Designing a minibinder for a DUF5655 protein

A tyrosine sits in a loop of this DUF5655 domain-containing protein from Bacteroidota, offering a ring to lean on and a hydroxyl for hydrogen bonding. Our three-helix, 78-residue binder starts out against it. All structures and binding effects here are computed; none was measured.

Target: MWTCPICAREFTATNQLHSCRERNLGDFLAGKSAHTVDLFDHLITEFLQLAPVKAYPTKSMIALGLKTNFAYVTQLGKNFIDVVFPFDEIYDDNLCFAKIKTVPGTNQHNHHFRMYLKEDINDEVRGFMRKSLEAES

Starting binder: MSSFLEFDEEDLRELKDDLEEADDRLERARKHFSPEKFRRIKEVIDEALEEYEKAKNAEELFERFIEMRRESLAIARQ

This is the structural model for those sequences.
């Protein structure tokens, strides 16, 4: 019996490979400005009004998931957060996204939303948030 | 407004990059705006870029950048 010293889960093999998912989210938020953590919390609160989404840390970012991952928080900066929506269409008829980048050789169009203030999530942005969740059903 | 925001050279560089991305984004969306609307938004972005070149402190520049974003979005939604 071995207890992971990081997440306190128990395993039959010593040093068994596993994901310490809950601690990894805290690690991503640790050391970030209070403003930036507040932006992340607001983003999650807004999504939770639409669906029971969850936040999953990966190696380099926080994935937002329902059945599958539908969006990614790619940076928690000093005074902003970056959120990427990978859509299969290009939505360039608005000014919501800082940039739109197509993954070469694919139909994946990464729409980059940079959030500086809570009010940056407005009705138009909420529309794109709903769109990202509709791809899950 | 938060009194804890401190800006350094990297923050200023990021704000300039964001302004340049706003100009790029407007150009890609050109066909979706009337010529008058495009001109009005372009003027807002260009003025912010000029102010960046003249800026003397990062806090003032950040406030102007936020104002530029709000005005640009408001015009786009008209």
């Amino acid at each position: 019996m071995w207890t992971c010293p990081i997440c306190a889960r128990e395993f039959t093999a010593t040093n068994q490979l596993h994901s310490c998912r809950e601690r990894n989210l805290g690690d991503f938020l640790a050391g970030k400005s209070a403003h930036t953590v507040d932006l992340f919390d607001h983003l999650i609160t807004e999504f939770l009004q639409l669906a029971p989404v969850k936040a999953y840390p990966t190696k380099s970012m926080i994935a937002l998931g329902l059945k599958t991952n539908f969006a990614y928080v790619t940076q928690l900066g000093k005074n902003f957060i970056d959120v990427v929506f990978p859509f299969d269409e290009i939505y360039d008829d608005n000014l919501c996204f800082a940039k739109i980048k197509t993954v070469p050789g694919t139909n994946q169009h990464n729409h980059h939303f940079r959030m500086y203030l809570k009010e940056d999530i407005n009705d138009e942005v909420r529309g794109f948030m709903r769109k990202s969740l509709e791809a899950e059903s | 407004m938060s009194s804890f925001l401190e800006f350094d050279e990297e923050d200023l560089r990021e704000l300039k990059d964001d302004l340049e991305e706003a100009d790029d984004r407007l150009e890609r969306a050109r066909k979706h705006f009337s010529p008058e609307k495009f001109r009005r938004i372009k003027e807002v972005i260009d003025e912010a870029l000029e102010e960046y070149e003249k800026a003397k402190n990062a806090e003032e520049l950040f406030e102007r950048f936020i104002e530029m974003r709000r005005e640009s979005l408001a015009i786009a939604r008209q």

That tyrosine is target Tyr116. Every swap is in the binder, and each mutant is compared with the reference, the best design so far.

1. What comes of leucine 5 to isoleucine, histidine 32 to serine and alanine 55 to asparagine? Prediction: The modelled interface deteriorates. Leu5, in the opening loop, grazed target Asn79, His32 hydrogen-bonded to target Asp92, and Ala55 had no lasting contact. The mutant has no reliable placement, leaving the cause open.

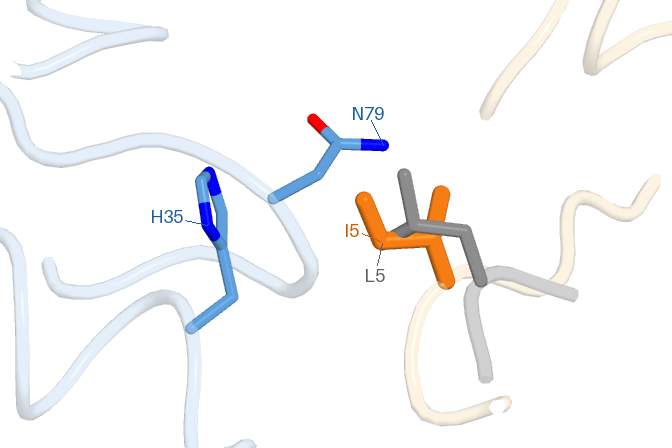
Leucine 5 to isoleucine near target His35 and Asn79, with the old side chain gray, the new one orange and target residues blue. Throughout, dashed lines are the polar contacts of just the one model drawn; only those that persist from model to model count as bonds in the text.

2. How about arginine 25 to valine, arginine 28 to tryptophan and arginine 69 to histidine? Prediction: The set is computed to be unfavorable. Both helix 1 arginines only brushed the target, while Arg69 on helix 3 formed a salt bridge with target Asp120. Removing three positive charges near target aspartates may explain the uncertain docking.

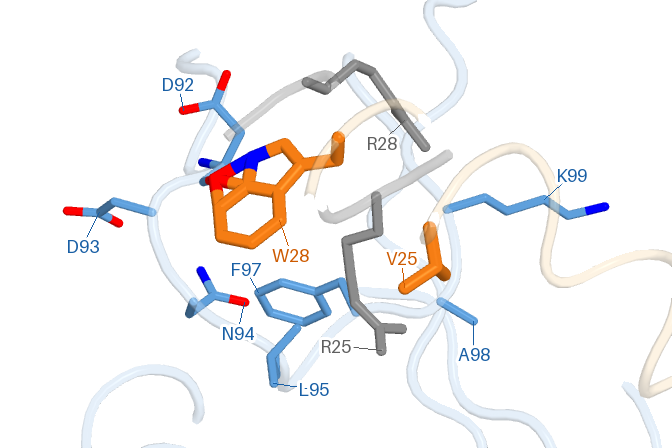
Arginine 25 to valine and arginine 28 to tryptophan, with target residues including Asp92, Leu95 and Ala98.

3. And aspartate 11 to tryptophan, glutamate 21 to tyrosine and isoleucine 66 to tryptophan? Prediction: These swaps are predicted to diminish binding. Asp11 paired with target Lys78, Glu21 met target Lys99, and Ile66 lay against target Tyr116 and Leu117. No dependable pose emerges; the rings may crowd the interface.

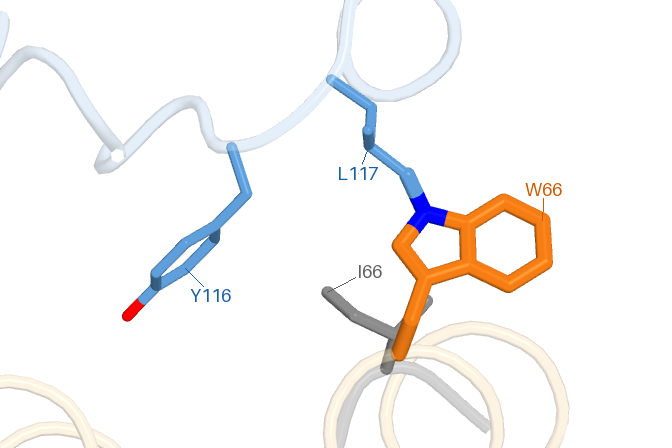
Isoleucine 66 to tryptophan beside target Tyr116 and Leu117.

4. What about glutamate 6 to phenylalanine, arginine 28 to tyrosine and phenylalanine 65 to aspartate? Prediction: The computed effect is unfavorable. Glu6's backbone bonded to target Lys78, and Phe65 rested on target Tyr116. A charge likely suits that ring poorly, though the mutant's position is too uncertain to tell.

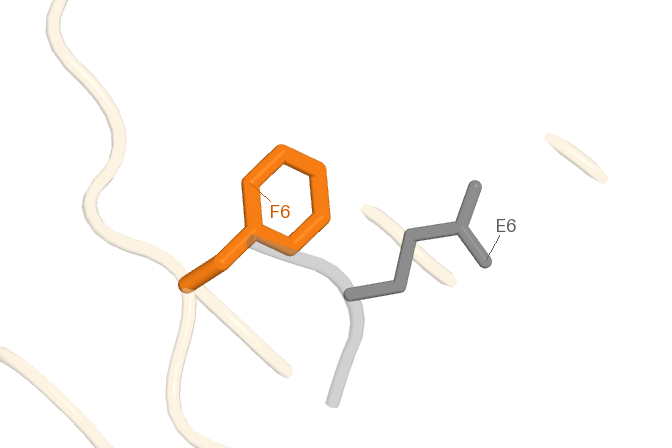
Glutamate 6 to phenylalanine, overlaid on the reference pose, with no target residue close enough to draw.

5. What happens with serine 2 to tyrosine, leucine 5 to isoleucine and histidine 32 to serine? Prediction: The modelled interface improves greatly, and this becomes the reference. Where Ser2 had no steady partner, Tyr2 covers target Leu117. Ile5 meets target His35 and Asn79, binder Phe4 gains target His35 and Leu117, and Ser32 keeps the bond to target Asp92. Mutant 1 shared two of these swaps, so Tyr2's nonpolar contact may be the difference, although that mutant also changed position 55.

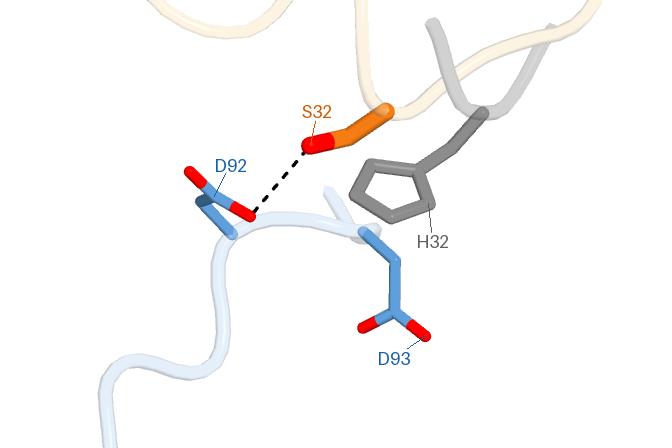
Histidine 32 to serine beside target Asp92 and Asp93.

6. Where do phenylalanine 4 to asparagine and serine 72 to threonine lead? Prediction: Computed binding is about the same. Asn4 gives up the ring's packing and only grazes target His35, while Thr72, like the serine, skims target Leu95. Phe4 appears dispensable in this setting.

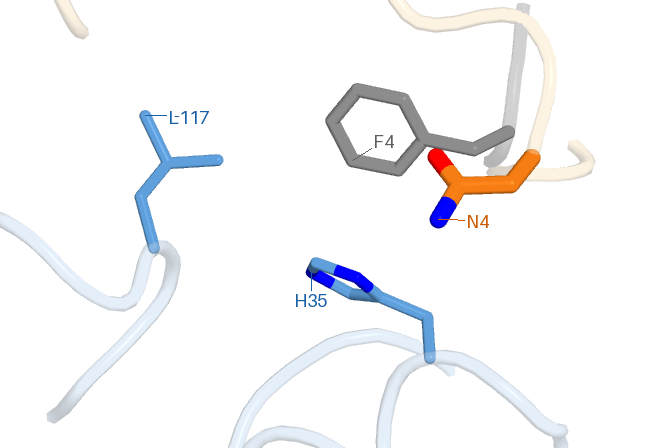
Phenylalanine 4 to asparagine near target His35 and Leu117.

7. How do phenylalanine 33 to lysine, serine 72 to lysine and leucine 73 to isoleucine fare? Prediction: They are computed to be highly unfavorable. Phe33, in the loop after helix 1, lay across target Asp93, Asn94 and Leu95, and Leu73 also met that leucine. Disturbing this nonpolar cluster could be why no convincing pose remains.

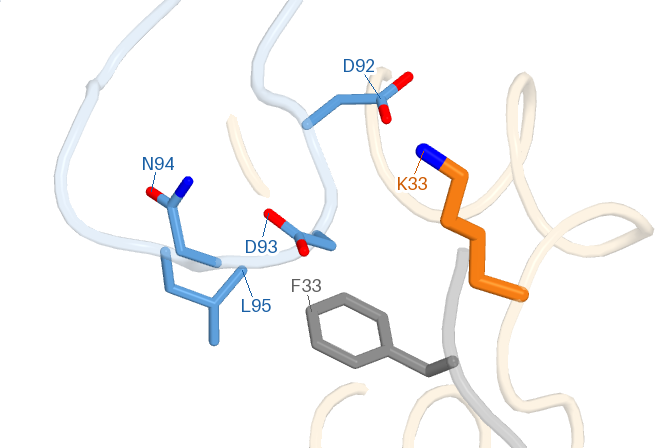
Phenylalanine 33 to lysine, overlaid on the reference pose, by target Asp92, Asp93, Asn94 and Leu95.

8. What follows from phenylalanine 4 to tyrosine, glutamate 6 to isoleucine and arginine 77 to glutamate? Prediction: The modelled interface deteriorates sharply, with no trustworthy placement. Phe4 sat on target His35 and Leu117, and Glu6's backbone bonded to target Lys78 and Asn79. Arg77 lay near target Glu124, which might repel a glutamate.

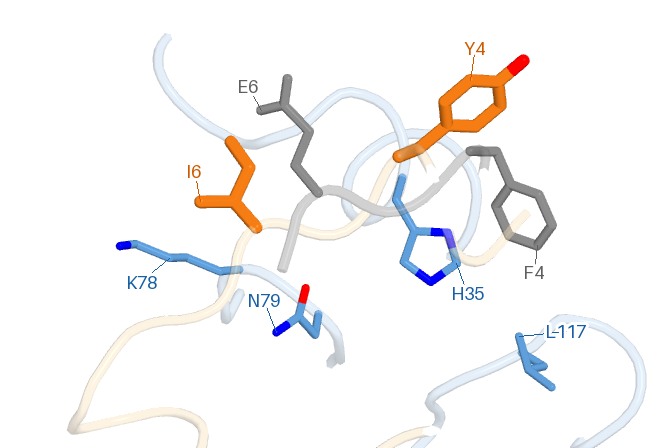
Glutamate 6 to isoleucine and phenylalanine 4 to tyrosine, with target His35, Lys78, Asn79 and Leu117.

9. How about aspartate 8 to glutamate, glutamate 14 to tryptophan and aspartate 18 to glutamate? Prediction: The trio is predicted to diminish binding. Glu8 and Glu18 keep the salt bridges to target Lys78 and Arg114, and Trp14 adds packing on target Phe80 and Tyr116. Farther along, binder Ser32 and Phe33 lose some packing on target Asp92 and Asp93, so the larger side chains may shift helix 1.

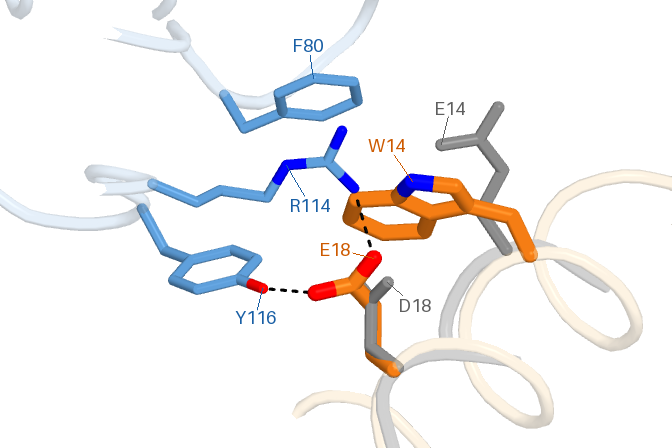
Aspartate 18 to glutamate and glutamate 14 to tryptophan, with target Phe80, Arg114 and Tyr116.

10. What do arginine 30 to lysine and leucine 73 to arginine do? Prediction: The modelled interface is effectively level with the reference. Position 30 stays clear of the target. Arg73 rests on target Leu95 as the leucine did, presumably through its long carbon stem.

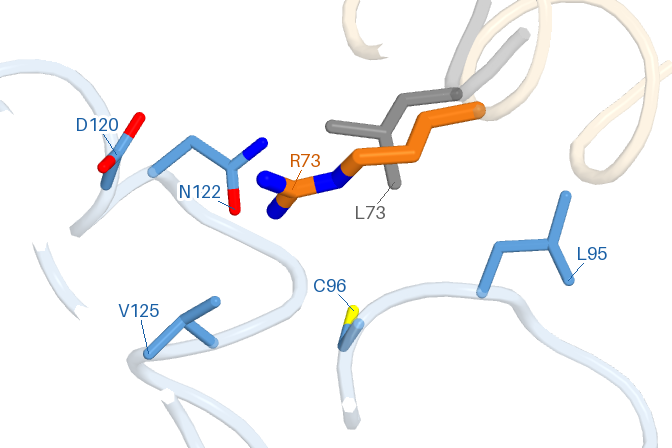
Leucine 73 to arginine near target Leu95, Cys96 and Asp120.

11. And phenylalanine 4 to asparagine with aspartate 8 to asparagine? Prediction: Modelled binding drops steeply. Asn4 again sheds the ring's contacts, and neutral Asn8 loses the salt bridge to target Lys78. Since mutant 6 tolerated Asn4, the missing charge is the likelier cause, alone or in combination.

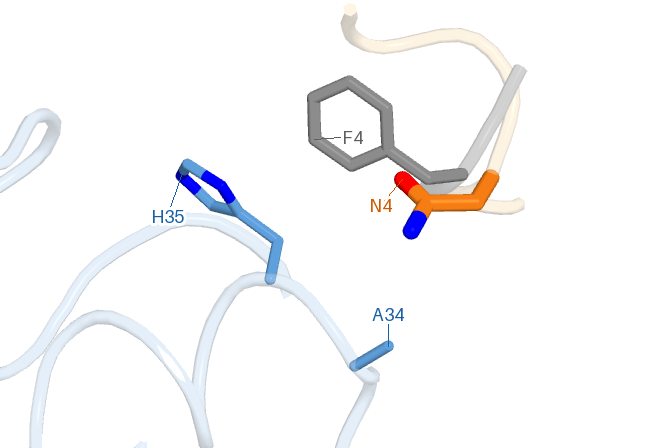
Phenylalanine 4 to asparagine near target Ala34 and His35, with the old binder overlaid on the new pose.

12. What about aspartate 11 to threonine with leucine 73 to arginine? Prediction: The pair is predicted to boost binding, and both swaps join the reference. Thr11 trades a salt bridge with target Lys78 for a hydrogen bond to target Asn79, while binder Glu10 takes up the lysine. Arg73 keeps the packing on target Leu95 and adds a bond to its backbone. Arg73 brought no net gain in mutant 10, which points to Thr11 or the pairing.

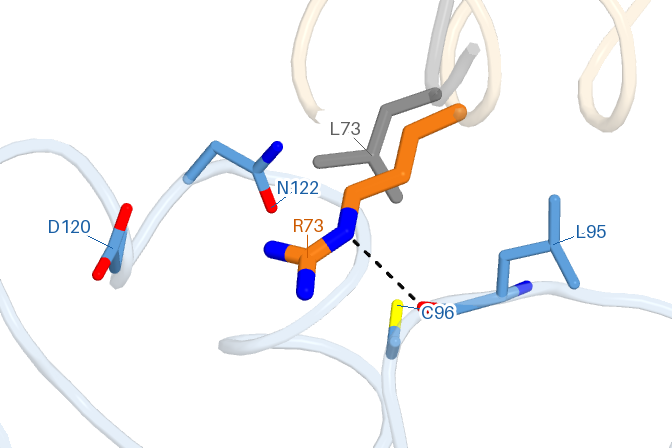
Leucine 73 to arginine beside target Leu95, Cys96, Asp120 and Asn122.

13. What results from phenylalanine 4 to asparagine and aspartate 18 to serine? Prediction: This combination is computed to be unfavorable. Asn4 retains target His35 but loses Leu117. Ser18, midway along helix 1, still hydrogen-bonds to target Tyr116 but cannot form a salt bridge with Arg114. The two losses may add up.

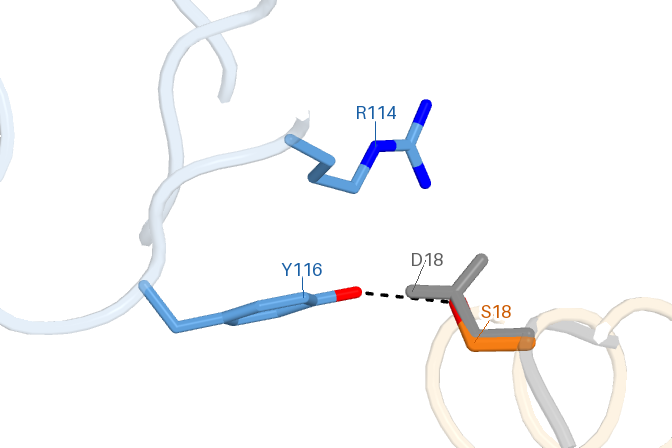
Aspartate 18 to serine facing target Arg114 and Tyr116.

14. How does glutamate 14 to methionine combine with aspartate 18 to serine? Prediction: The modelled interface deteriorates. Met14 settles against target Phe80 and Tyr116, where the glutamate only brushed Phe80. However, the bridge to target Arg114 goes, as does binder Leu15's contact with target Tyr116. As in mutant 9, extra packing here accompanies a poorer result.

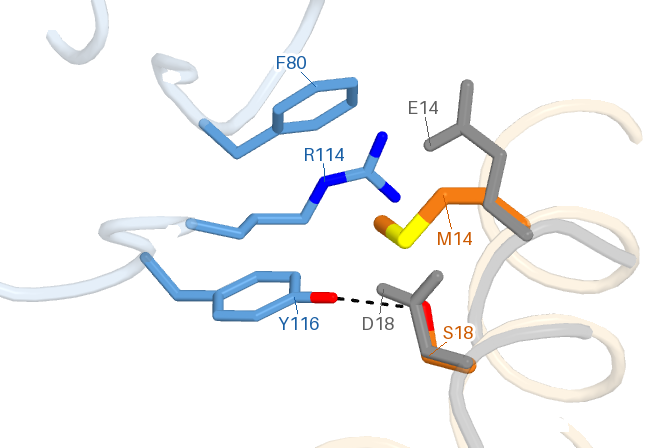
Aspartate 18 to serine and glutamate 14 to methionine, with target Phe80, Arg114 and Tyr116.

15. What of methionine 1 to glutamine, aspartate 17 to glutamate and aspartate 18 to serine? Prediction: Computed binding hardly moves. Positions 1 and 17 have no stable target contact before or after. This time Ser18 hydrogen-bonds to both target Arg114 and Tyr116, suggesting that a neutral link can stand in for the salt bridge.

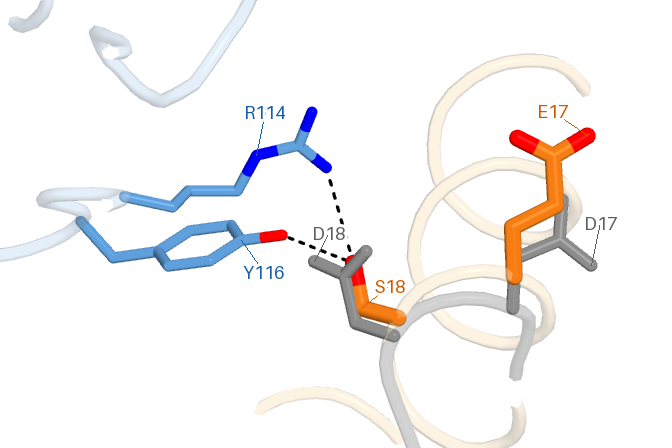
Aspartate 18 to serine and aspartate 17 to glutamate, with target Arg114 and Tyr116.

16. Where do phenylalanine 4 to asparagine, threonine 11 to tyrosine and phenylalanine 33 to asparagine take us? Prediction: They are expected to diminish binding severely. Both phenylalanines supplied packing, and Thr11 bonded to target Asn79. With all three changed and the docking unresolved, no single swap can be blamed.

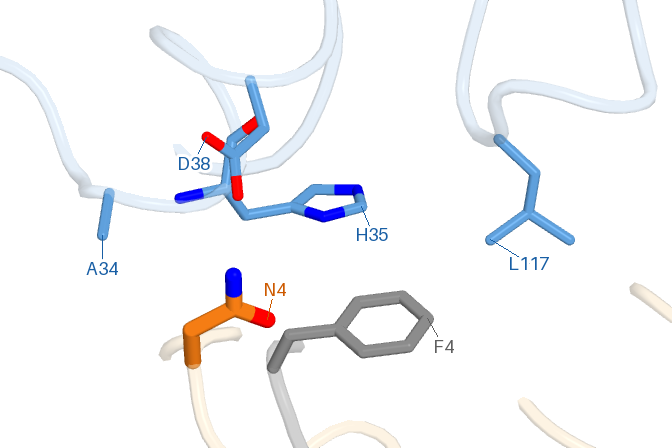
Phenylalanine 4 to asparagine among target Ala34, His35, Asp38 and Leu117.

17. What happens with tyrosine 2 to arginine, phenylalanine 33 to leucine and arginine 73 to methionine? Prediction: The computed effect is strongly unfavorable. Arg2 abandons target Leu117, as does binder Phe4. Leu33 reaches only target Asp93, losing Asn94 and Leu95. Met73 lies against target Leu95 and Cys96 without the backbone bond. Both ends of the site plausibly loosen.

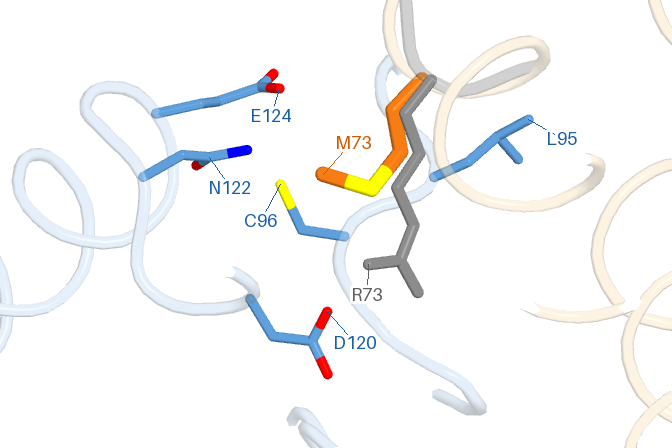
Arginine 73 to methionine near target Leu95, Cys96 and Asp120.

The best design is mutant 12, carrying Tyr2, Ile5, Thr11, Ser32 and Arg73. It is predicted to bind far better than the starting binder, with a confidently modelled interface.

Final binder: MYSFIEFDEETLRELKDDLEEADDRLERARKSFSPEKFRRIKEVIDEALEEYEKAKNAEELFERFIEMRRESRAIARQ

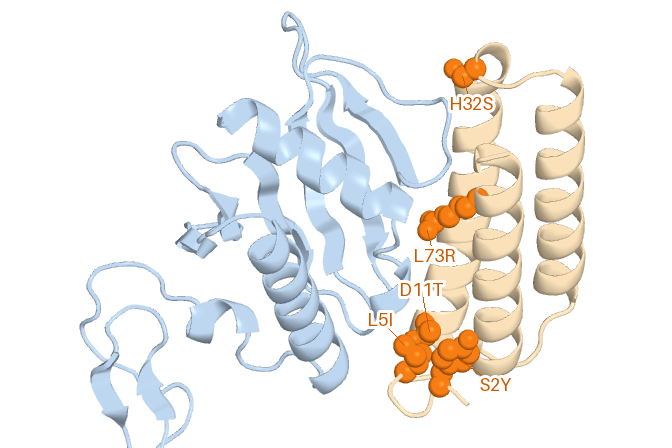
The whole final complex, with the target pale blue, the binder pale orange and side chains that differ from the start as orange spheres.

What does this target want? The predictions favor nonpolar cover in two places. Around target His35, Tyr116 and Leu117, it comes from binder Tyr2, Phe4, Leu15, Phe62, Phe65 and Ile66, with Phe4 sometimes replaceable. At target Leu95, it comes from binder Phe33, Ile41, Ala76 and the stem of Arg73.

They also favor matched polar partners: acids at binder positions 8 and 10 for target Lys78, threonine at 11 for Asn79, serine at 32 for Asp92, and a short side chain at 18 that bonds to both Arg114 and Tyr116. Binder Arg25 and Arg73 hydrogen-bond to the target backbone, while Arg69 and Arg77 pair with target Asp120 and Glu124.

The predictions argue against replacing binder Tyr2 or Phe33, neutralizing Asp8, and placing large rings at 11 or bulky nonpolar groups at 14. Each was tried only alongside other swaps, so these cautions remain inferences.